What shaped a minibinder for a Comamonadaceae thioesterase domain

A histidine on one of the target's loops lay beside a hydrophobic patch of valine, methionine and leucine, with arginines on the flanks. This was the binding site on a thioesterase domain-containing protein from Comamonadaceae. All structures and outcomes here were predicted by computation, and none was measured.

Target sequence: MQGGTTVNDVAIPEGFRLHVHKGASYFQTLGDLYVRERPDGLVVIGLYVSPQHCNRLGIPHGGMLATLADTALGMGLHLARRTRATMVTVNLSLDYLAAAKVGEWLEAHVTPRRLGRQLAFGDCVLRVGEREVLRATGIFSVVSRAAHVTESDG

Starting binder, 78 residues: PPGLPNDREYPEAAFELAEQVREEMEAEGLPDEETWTPEQRERAVKRLKELVKENGLPPQSEKEESWIFLQLLLSEAE

This is the structural model for those sequences.
């Protein structure tokens, strides 16, 4: 199963639990994501880098890292607002600082910077331990209060 | 057994019940979780626990109900 299994079935770090996706989404292409709750009510997102994330050299594709940063920012800023408002990415700026490798535990750490009525701003760092792999800044547009947009009220 | 970290079936059923609780809160004029007082949040968690029991799902710790609400919020951002 692609993305849903760690490379080595290693233990998940303390405090992390499997994130359960409601419905299908693009972000399921990252495989299993794990979530650790922070004391401030935000979360840390983690995953094991697997061969499916990587180029032939075992180094994660930049697009995969971008997807993780975008996902983490969206989740973190949405959670920081704690409203049902939908947000969409307006800008995502990325600096690729170091390599991650297959088998490493990669964490996304989000810092909300401004939660405005129309726009939300945040920073994200992807890291393996203390090694910063990527820094991102994101701007998200608040589109609407989360409306029931599915086929059922569920 | 209930409460296993990767029990995908339990969390999905629980999402439906958590959404029901959020709809009940909205009908009372509390549409956004950010505005819930600690008392209102405790009531929402208690209500979800009741629904879990009523629907034959295994009882969970109070942290599990909060986890379910968290997963629902995160999924909305996907």
């Amino acid at each position: 199963m692609q993305g849903g299994t760690t490379v080595n079935d290693v233990a998940i770090p303390e405090g992390f639990r499997l994130h359960v996706h409601k419905g299908a989404s693009y972000f399921q292409t990252l495989g299993d994501l794990y979530v650790r709750e922070r004391p401030d009510g935000l979360v840390v997102i983690g995953l094991y880098v697997s061969p499916q994330h990587c180029n032939r050299l075992g180094i994660p594709h930049g697009g995969m890292l971008a997807t993780l940063a975008d996902t983490a920012l969206g989740m973190g800023l949405h959670l920081a607002r704690r409203t049902r408002a939908t947000m969409v990415t307006v800008n995502l700026s990325l600096d690729y600082l170091a390599a991650a490798k297959v088998g490493e535990w990669l964490e996304a750490h989000v810092t909300p910077r401004r939660l405005g009525r129309q726009l939300a701003f945040g920073d994200c760092v992807l890291r393996v331990g203390e090694r910063e792999v990527l820094r991102a800044t994101g701007i998200f547009s608040v589109v609407s209060r989360a409306a029931h947009v599915t086929e059922s009220d569920g | 057994p209930p409460g296993l970290p990767n029990d995908r079936e339990y969390p999905e059923a629980a999402f439906e019940l958590a959404e029901q609780v959020r709809e009940e809160m909205e009908a009372e004029g509390l549409p956004d979780e950010e505005t819930w007082t600690p008392e209102q949040r405790e009531r929402a968690v208690k209500r979800l626990k009741e629904l879990v029991k009523e629907n034959g799902l295994p009882p969970q710790s109070e942290k599990e109900e909060s986890w379910i609400f968290l997963q629902l919020l995160l999924s909305e951002a996907e």

The binder laid its third helix across the patch, with its first helix and a loop touching the edges. Each variant carried several swaps in the binder and was compared with the reference, the best design up to that point.

(1) R22V + L74F + E76Y was predicted to destabilize the complex greatly, leaving no reliable pose. Binder Leu74 had rested on target His19, Val35 and Met75, and binder Glu76 had paired with target Arg84. Crowding or the lost charge pair may have outweighed removing binder Arg22 from beside that arginine.

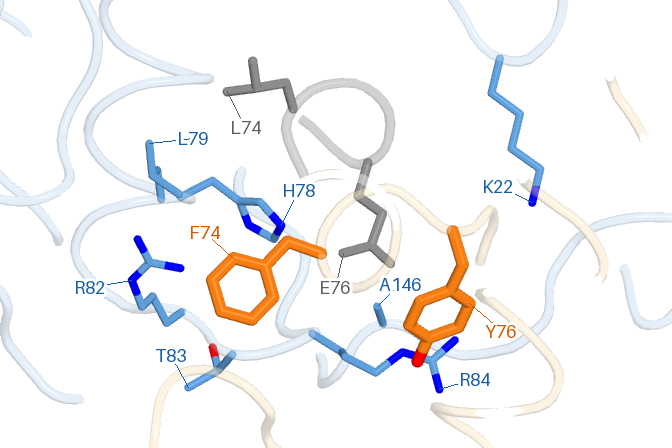
L74F and E76Y overlaid on the earlier pose near target His78, Leu79 and Arg84, with old side chains gray, new ones orange and target residues blue. In every panel, a dashed line is a polar contact in that particular model; the text follows the consensus of the predictions, so the two can differ.

(2) R8L + E26Q + Q71L + L73V ranked far worse, and its placement was uncertain. The swaps removed salt bridges from binder Arg8 to target Asp32 and from binder Glu26 to target Arg84 and Arg145. Leucine also could not reproduce binder Gln71's hydrogen bonds to target His19 and the Val20 backbone.

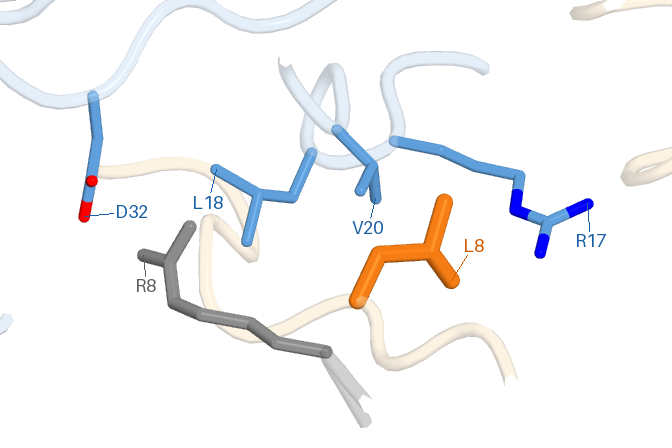
R8L overlaid on the earlier pose, near target Leu18 and Asp32.

(3) With E19L + E64K + A77L + E78L, the modelled interaction got much weaker and no convincing pose emerged. The three binder glutamates had engaged target Arg84, Arg17 and His19, respectively, and neither leucine nor lysine could accept their hydrogen bonds. Binder Ala77, against target Met75 and His78, may also have lacked room to grow.

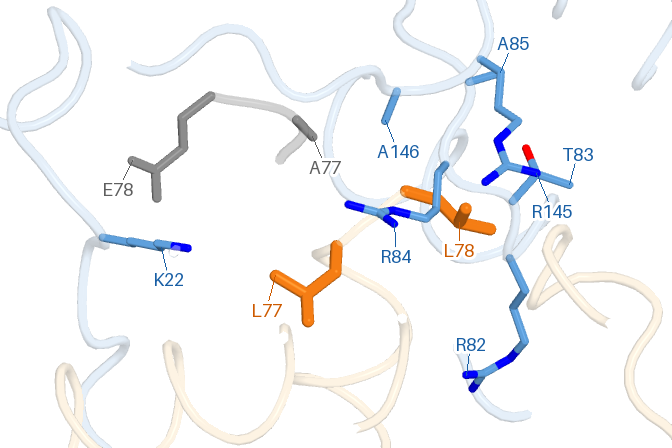
E78L and A77L overlaid on the earlier pose, with target Lys22, Arg82 and Arg84.

(4) E19F + E34D + V52A was predicted to stabilize the complex and became the reference. Binder Phe19 gave up the salt bridge to target Arg84, binder Asp34 still touched target Arg82 but lost a backbone hydrogen bond, and binder position 52 made no lasting contact. These contacts did not explain the gain.

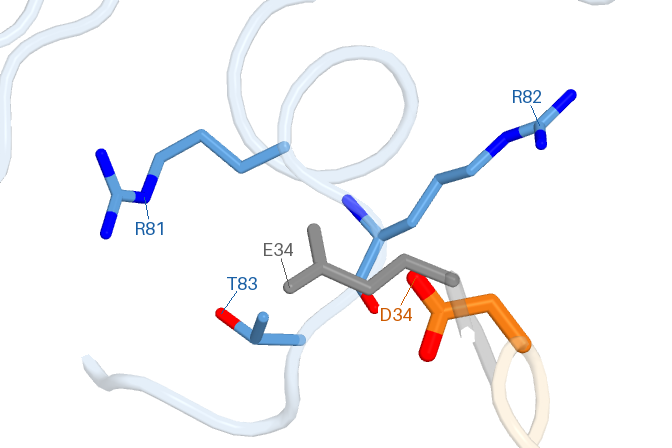
E34D beside target Arg82 and Thr83.

(5) P5K + L73K ranked better, and both swaps were kept. Binder Lys73 preserved the backbone hydrogen bond to target His78 and the contact with Leu79, and now also leaned on His78. Lysine's long hydrocarbon stem may have suited this edge, although P5K, without steady target contact, could have contributed.

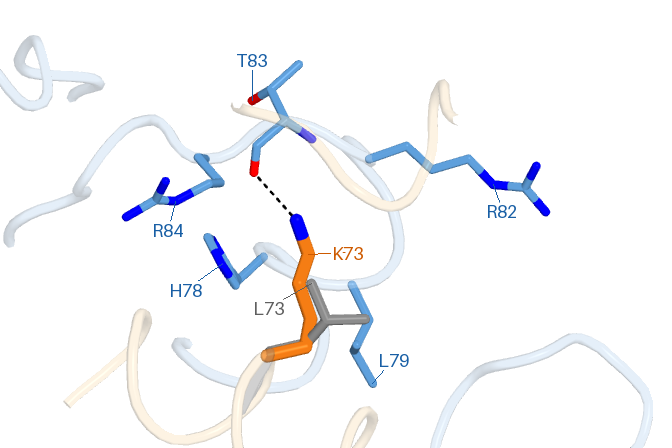
L73K beside target His78 and Leu79.

(6) For R22P + D34E + E64R, the predicted effect was strongly negative, with no dependable pose. Proline probably disturbed the binder's first helix, and binder Arg64 put a positive charge where glutamate had paired with target Arg17. D34E merely restored the starting residue near target Arg82.

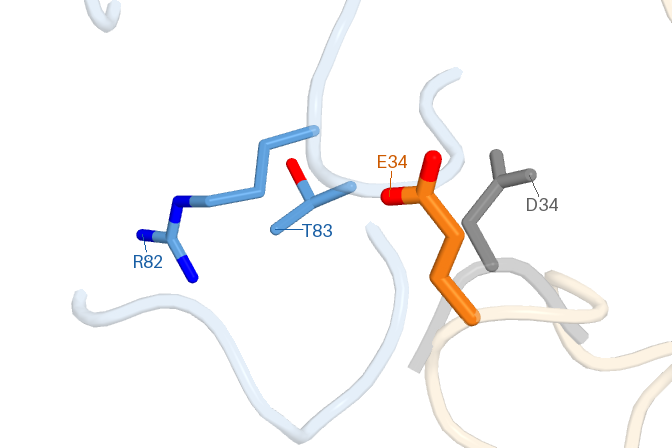
D34E beside target Arg82 and Thr83.

(7) F15W + Q71V + A77I + E78T was expected to be a much weaker binder and could not be placed reliably. Binder Gln71 and Glu78 had both hydrogen-bonded to target His19, and their shorter replacements probably could not reach it. The other swaps added bulk where the binder met target Val20 and Met75.

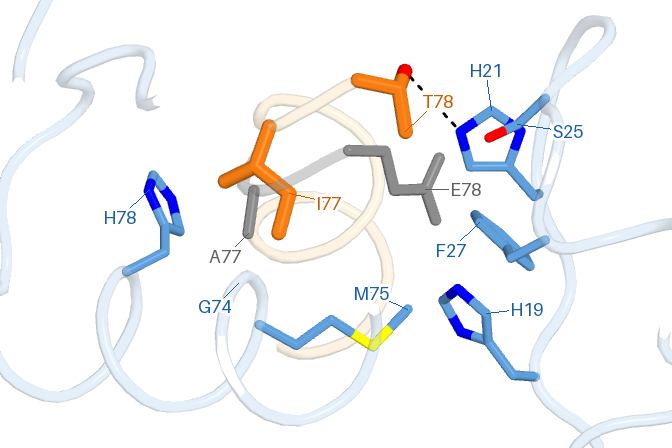
E78T and A77I near target His19, Phe27, Met75 and His78.

(8) K5E + F15L + E26D ranked about level with the reference, which stayed. Binder Leu15 still covered target Val20 while trading Lys22 for His21, and binder Asp26 kept the salt bridge to target Arg84. Preserving each contact's chemistry apparently sufficed.

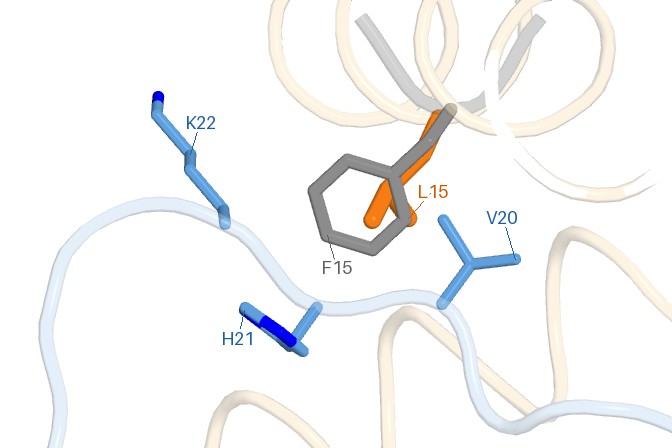
F15L beside target Val20, His21 and Lys22.

(9) The modelled interaction got weaker with R8Q + P11F + F15R + L74I. Binder Gln8 lost the salt bridge to target Asp32, and binder Arg15 replaced packing with hydrogen bonds to the backbone of target Val20 and His21. Binder Phe11 and Ile74 kept their predecessors' partners, making the first two changes the likelier causes.

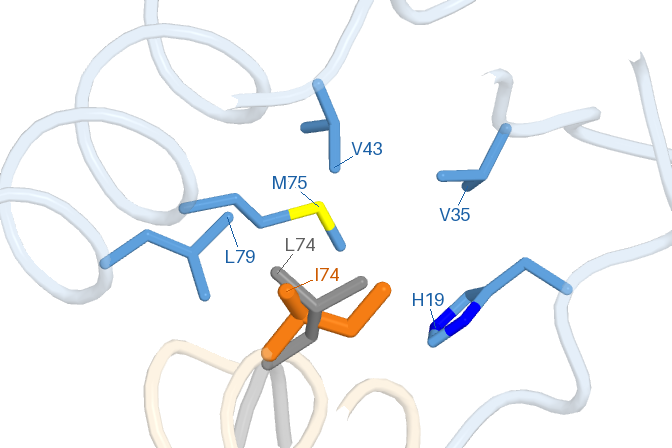
L74I among target His19, Val35, Met75 and Leu79.

(10) R8Q + L70V was predicted to destabilize the complex severely, and the pose became unreliable. Binder Leu70 had lain against target Glu37 and Leu79, which the shorter valine might not reach. Since the previous variant held a pose with R8Q, suspicion fell on L70V.

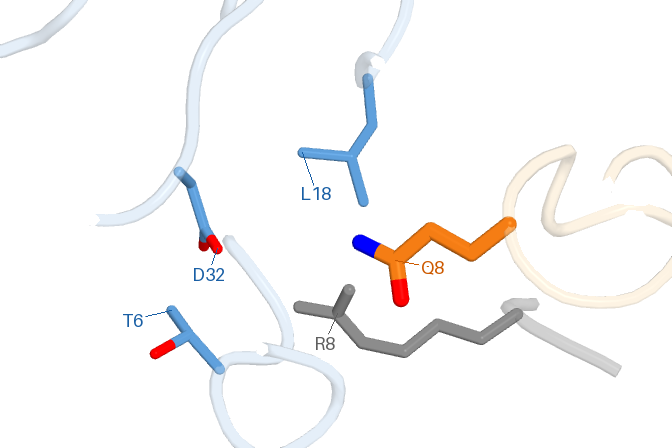
R8Q near target Leu18 and Asp32.

(11) F15Y + E16K + R22W + K73A ranked far worse. Binder Tyr15 no longer covered target Val20, Lys16 lost the salt bridge to target Lys22, and Ala73 kept its backbone hydrogen bond but stopped packing against target His78 and Leu79. Binder Trp22 still touched target Arg84. The lost contacts plausibly added up.

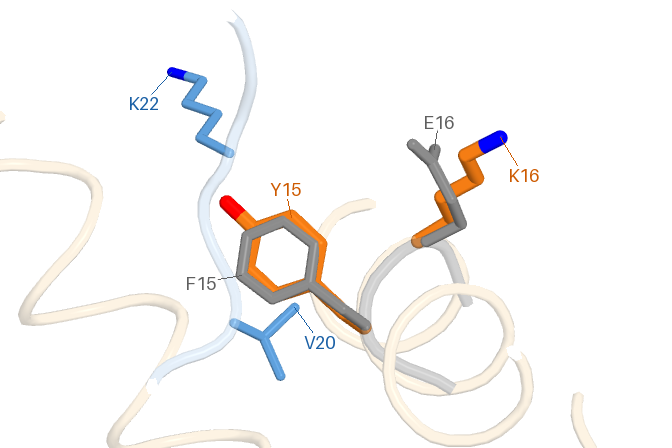
F15Y and E16K near target Val20 and Lys22.

(12) G3D + E16K + P31D + I68W was expected to be a stronger binder and became the reference. Binder Asp31 kept a backbone hydrogen bond to target Arg84 and gained contact with His148, while binder Trp68 grazed target Arg17 and Val20. Binder Asp3 and Lys16 made no lasting contact, so the salt bridge to target Lys22 appeared dispensable.

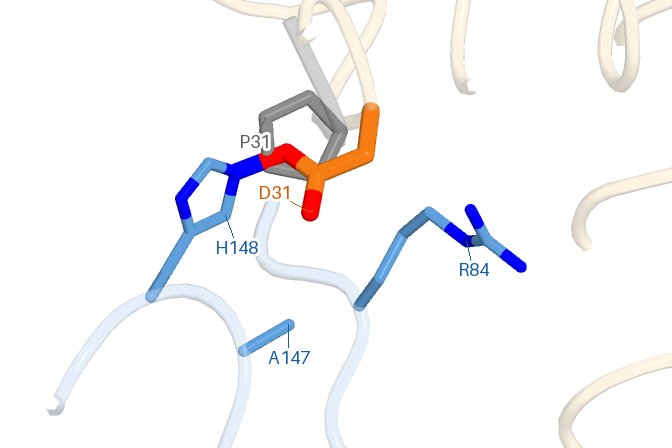
P31D beside target Arg84 and His148.

(13) For R22W + S61D + E65F + E76R, the predicted effect was positive, and all four swaps were carried forward. Trp22 removed one binder charge near target Arg84, though Arg76 added another while still resting on target His78. Target Arg84 lost its salt bridges to binder positions 26 and 76 but formed one with binder Asp31, which may have compensated. Binder positions 61 and 65 made no steady contact. With E16K and R22W both accepted, F15Y and K73A became the likelier liabilities in variant 11.

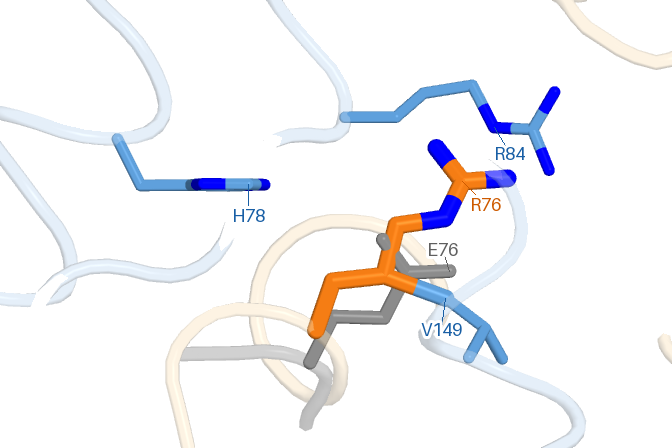
E76R beside target His78 and Arg84.

(14) F19H + L72Y + K73Y + L74F was expected to be a far weaker binder, with no trustworthy pose. Binder positions 19 and 72 had made little or no contact. Three consecutive aromatic rings may have overcrowded the helix where binder Lys73 and Leu74 had met target Leu79.

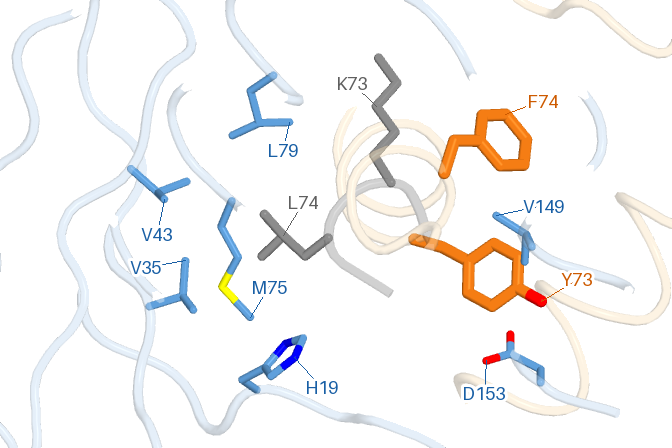
L74F and K73Y overlaid on the earlier pose, near target His19, Val35, Met75 and Leu79.

(15) N6S + P11V + D31G + L72M ranked worse. Glycine at binder position 31 lost the salt bridge and backbone hydrogen bond to target Arg84, a plausible cause, and binder Gln71 lost its bond to the target Val20 backbone. Binder Val11 packed against Val20, while the other swaps made no lasting contact.

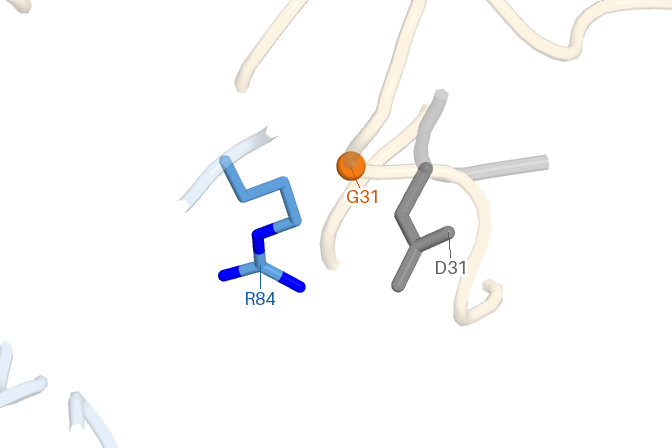
D31G beside target Arg84.

(16) With F15H + F19W + L74F + E78I, the modelled interaction got much weaker and the binder shifted. Binder Phe74 reached target Val43, and binder Ile78 gained hydrophobic contacts but lost the hydrogen bond to target His19. Binder His15 and Trp19 touched target Lys22. Binder Lys73 and Ala77 came away from target Leu79 and Met75, respectively, suggesting that added bulk unseated the helix.

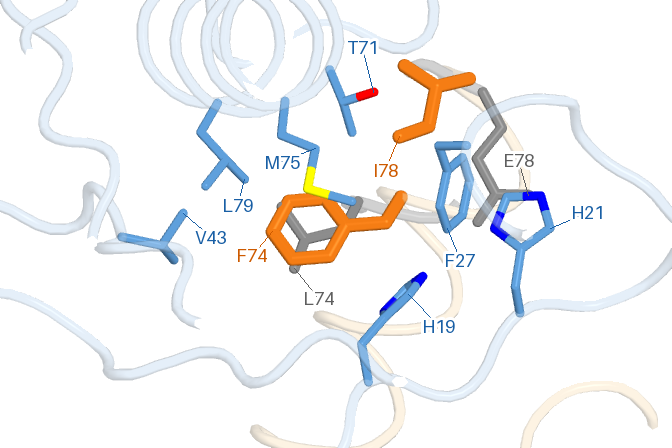
L74F and E78I among target His19, Phe27, Val43 and Met75.

(17) Q71K + L74M + S75K + R76D was predicted to destabilize the complex greatly, leaving its geometry uncertain. Lysine lacked the amide with which binder Gln71 had bonded to target His19 and Val20, and methionine replaced the branched Leu74 on the patch. Binder Lys75 added bulk near target His21. Any attraction between binder Asp76 and target Arg84 was apparently insufficient.

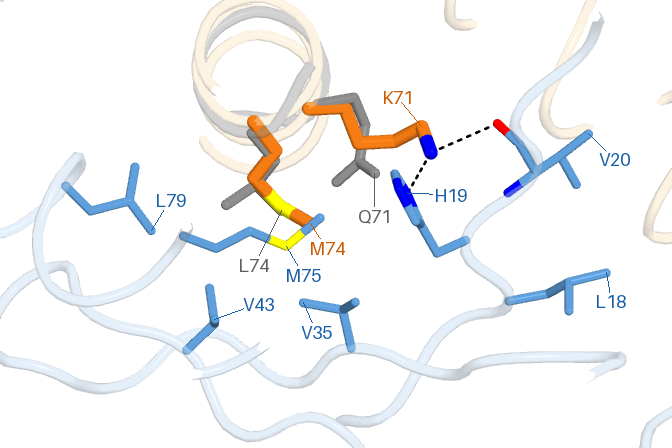
L74M and Q71K overlaid among target His19, Val20, Val35 and Met75.

Variant 13 was the best design overall. It ranked far better than the start and had a confidently predicted interface, combining the swaps from variants 4, 5, 12 and 13.

Final sequence: PPDLKNDREYPEAAFKLAFQVWEEMEAEGLDDEDTWTPEQRERAVKRLKELAKENGLPPQDEKEFSWWFLQLKLSRAE

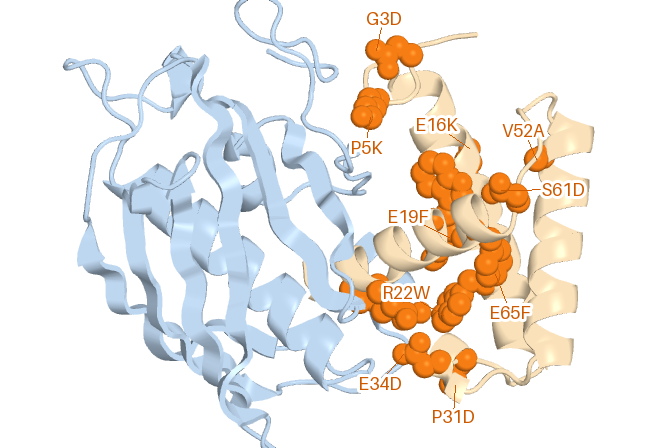
The final complex, with the target pale blue, the binder pale orange and side chains that differ from the start as orange spheres.

Because swaps always came in groups, the lessons for single positions remained inferences. The predictions favored a hydrophobic face on the binder's third helix: Trp67 against target Arg17 and Val35, Leu70 against target Val43 and Leu79, Leu74 on the central patch, and a small Ala77 against target Met75 and His78. They also favored binder Gln71 and Glu78 as hydrogen-bond partners for target His19, and a long side chain such as lysine at binder position 73.

Around the rim, the predictions favored complementary charges, pairing binder Arg8 with target Asp32, binder Glu64 with target Arg17 and binder Asp31 with target Arg84. Phenylalanine or leucine at binder position 15 suited target Val20. The changes to avoid were extra bulk at binder positions 74 and 77, shortening at 70 or 73, a positive charge at 64, and loss of the polar side chains that held target His19.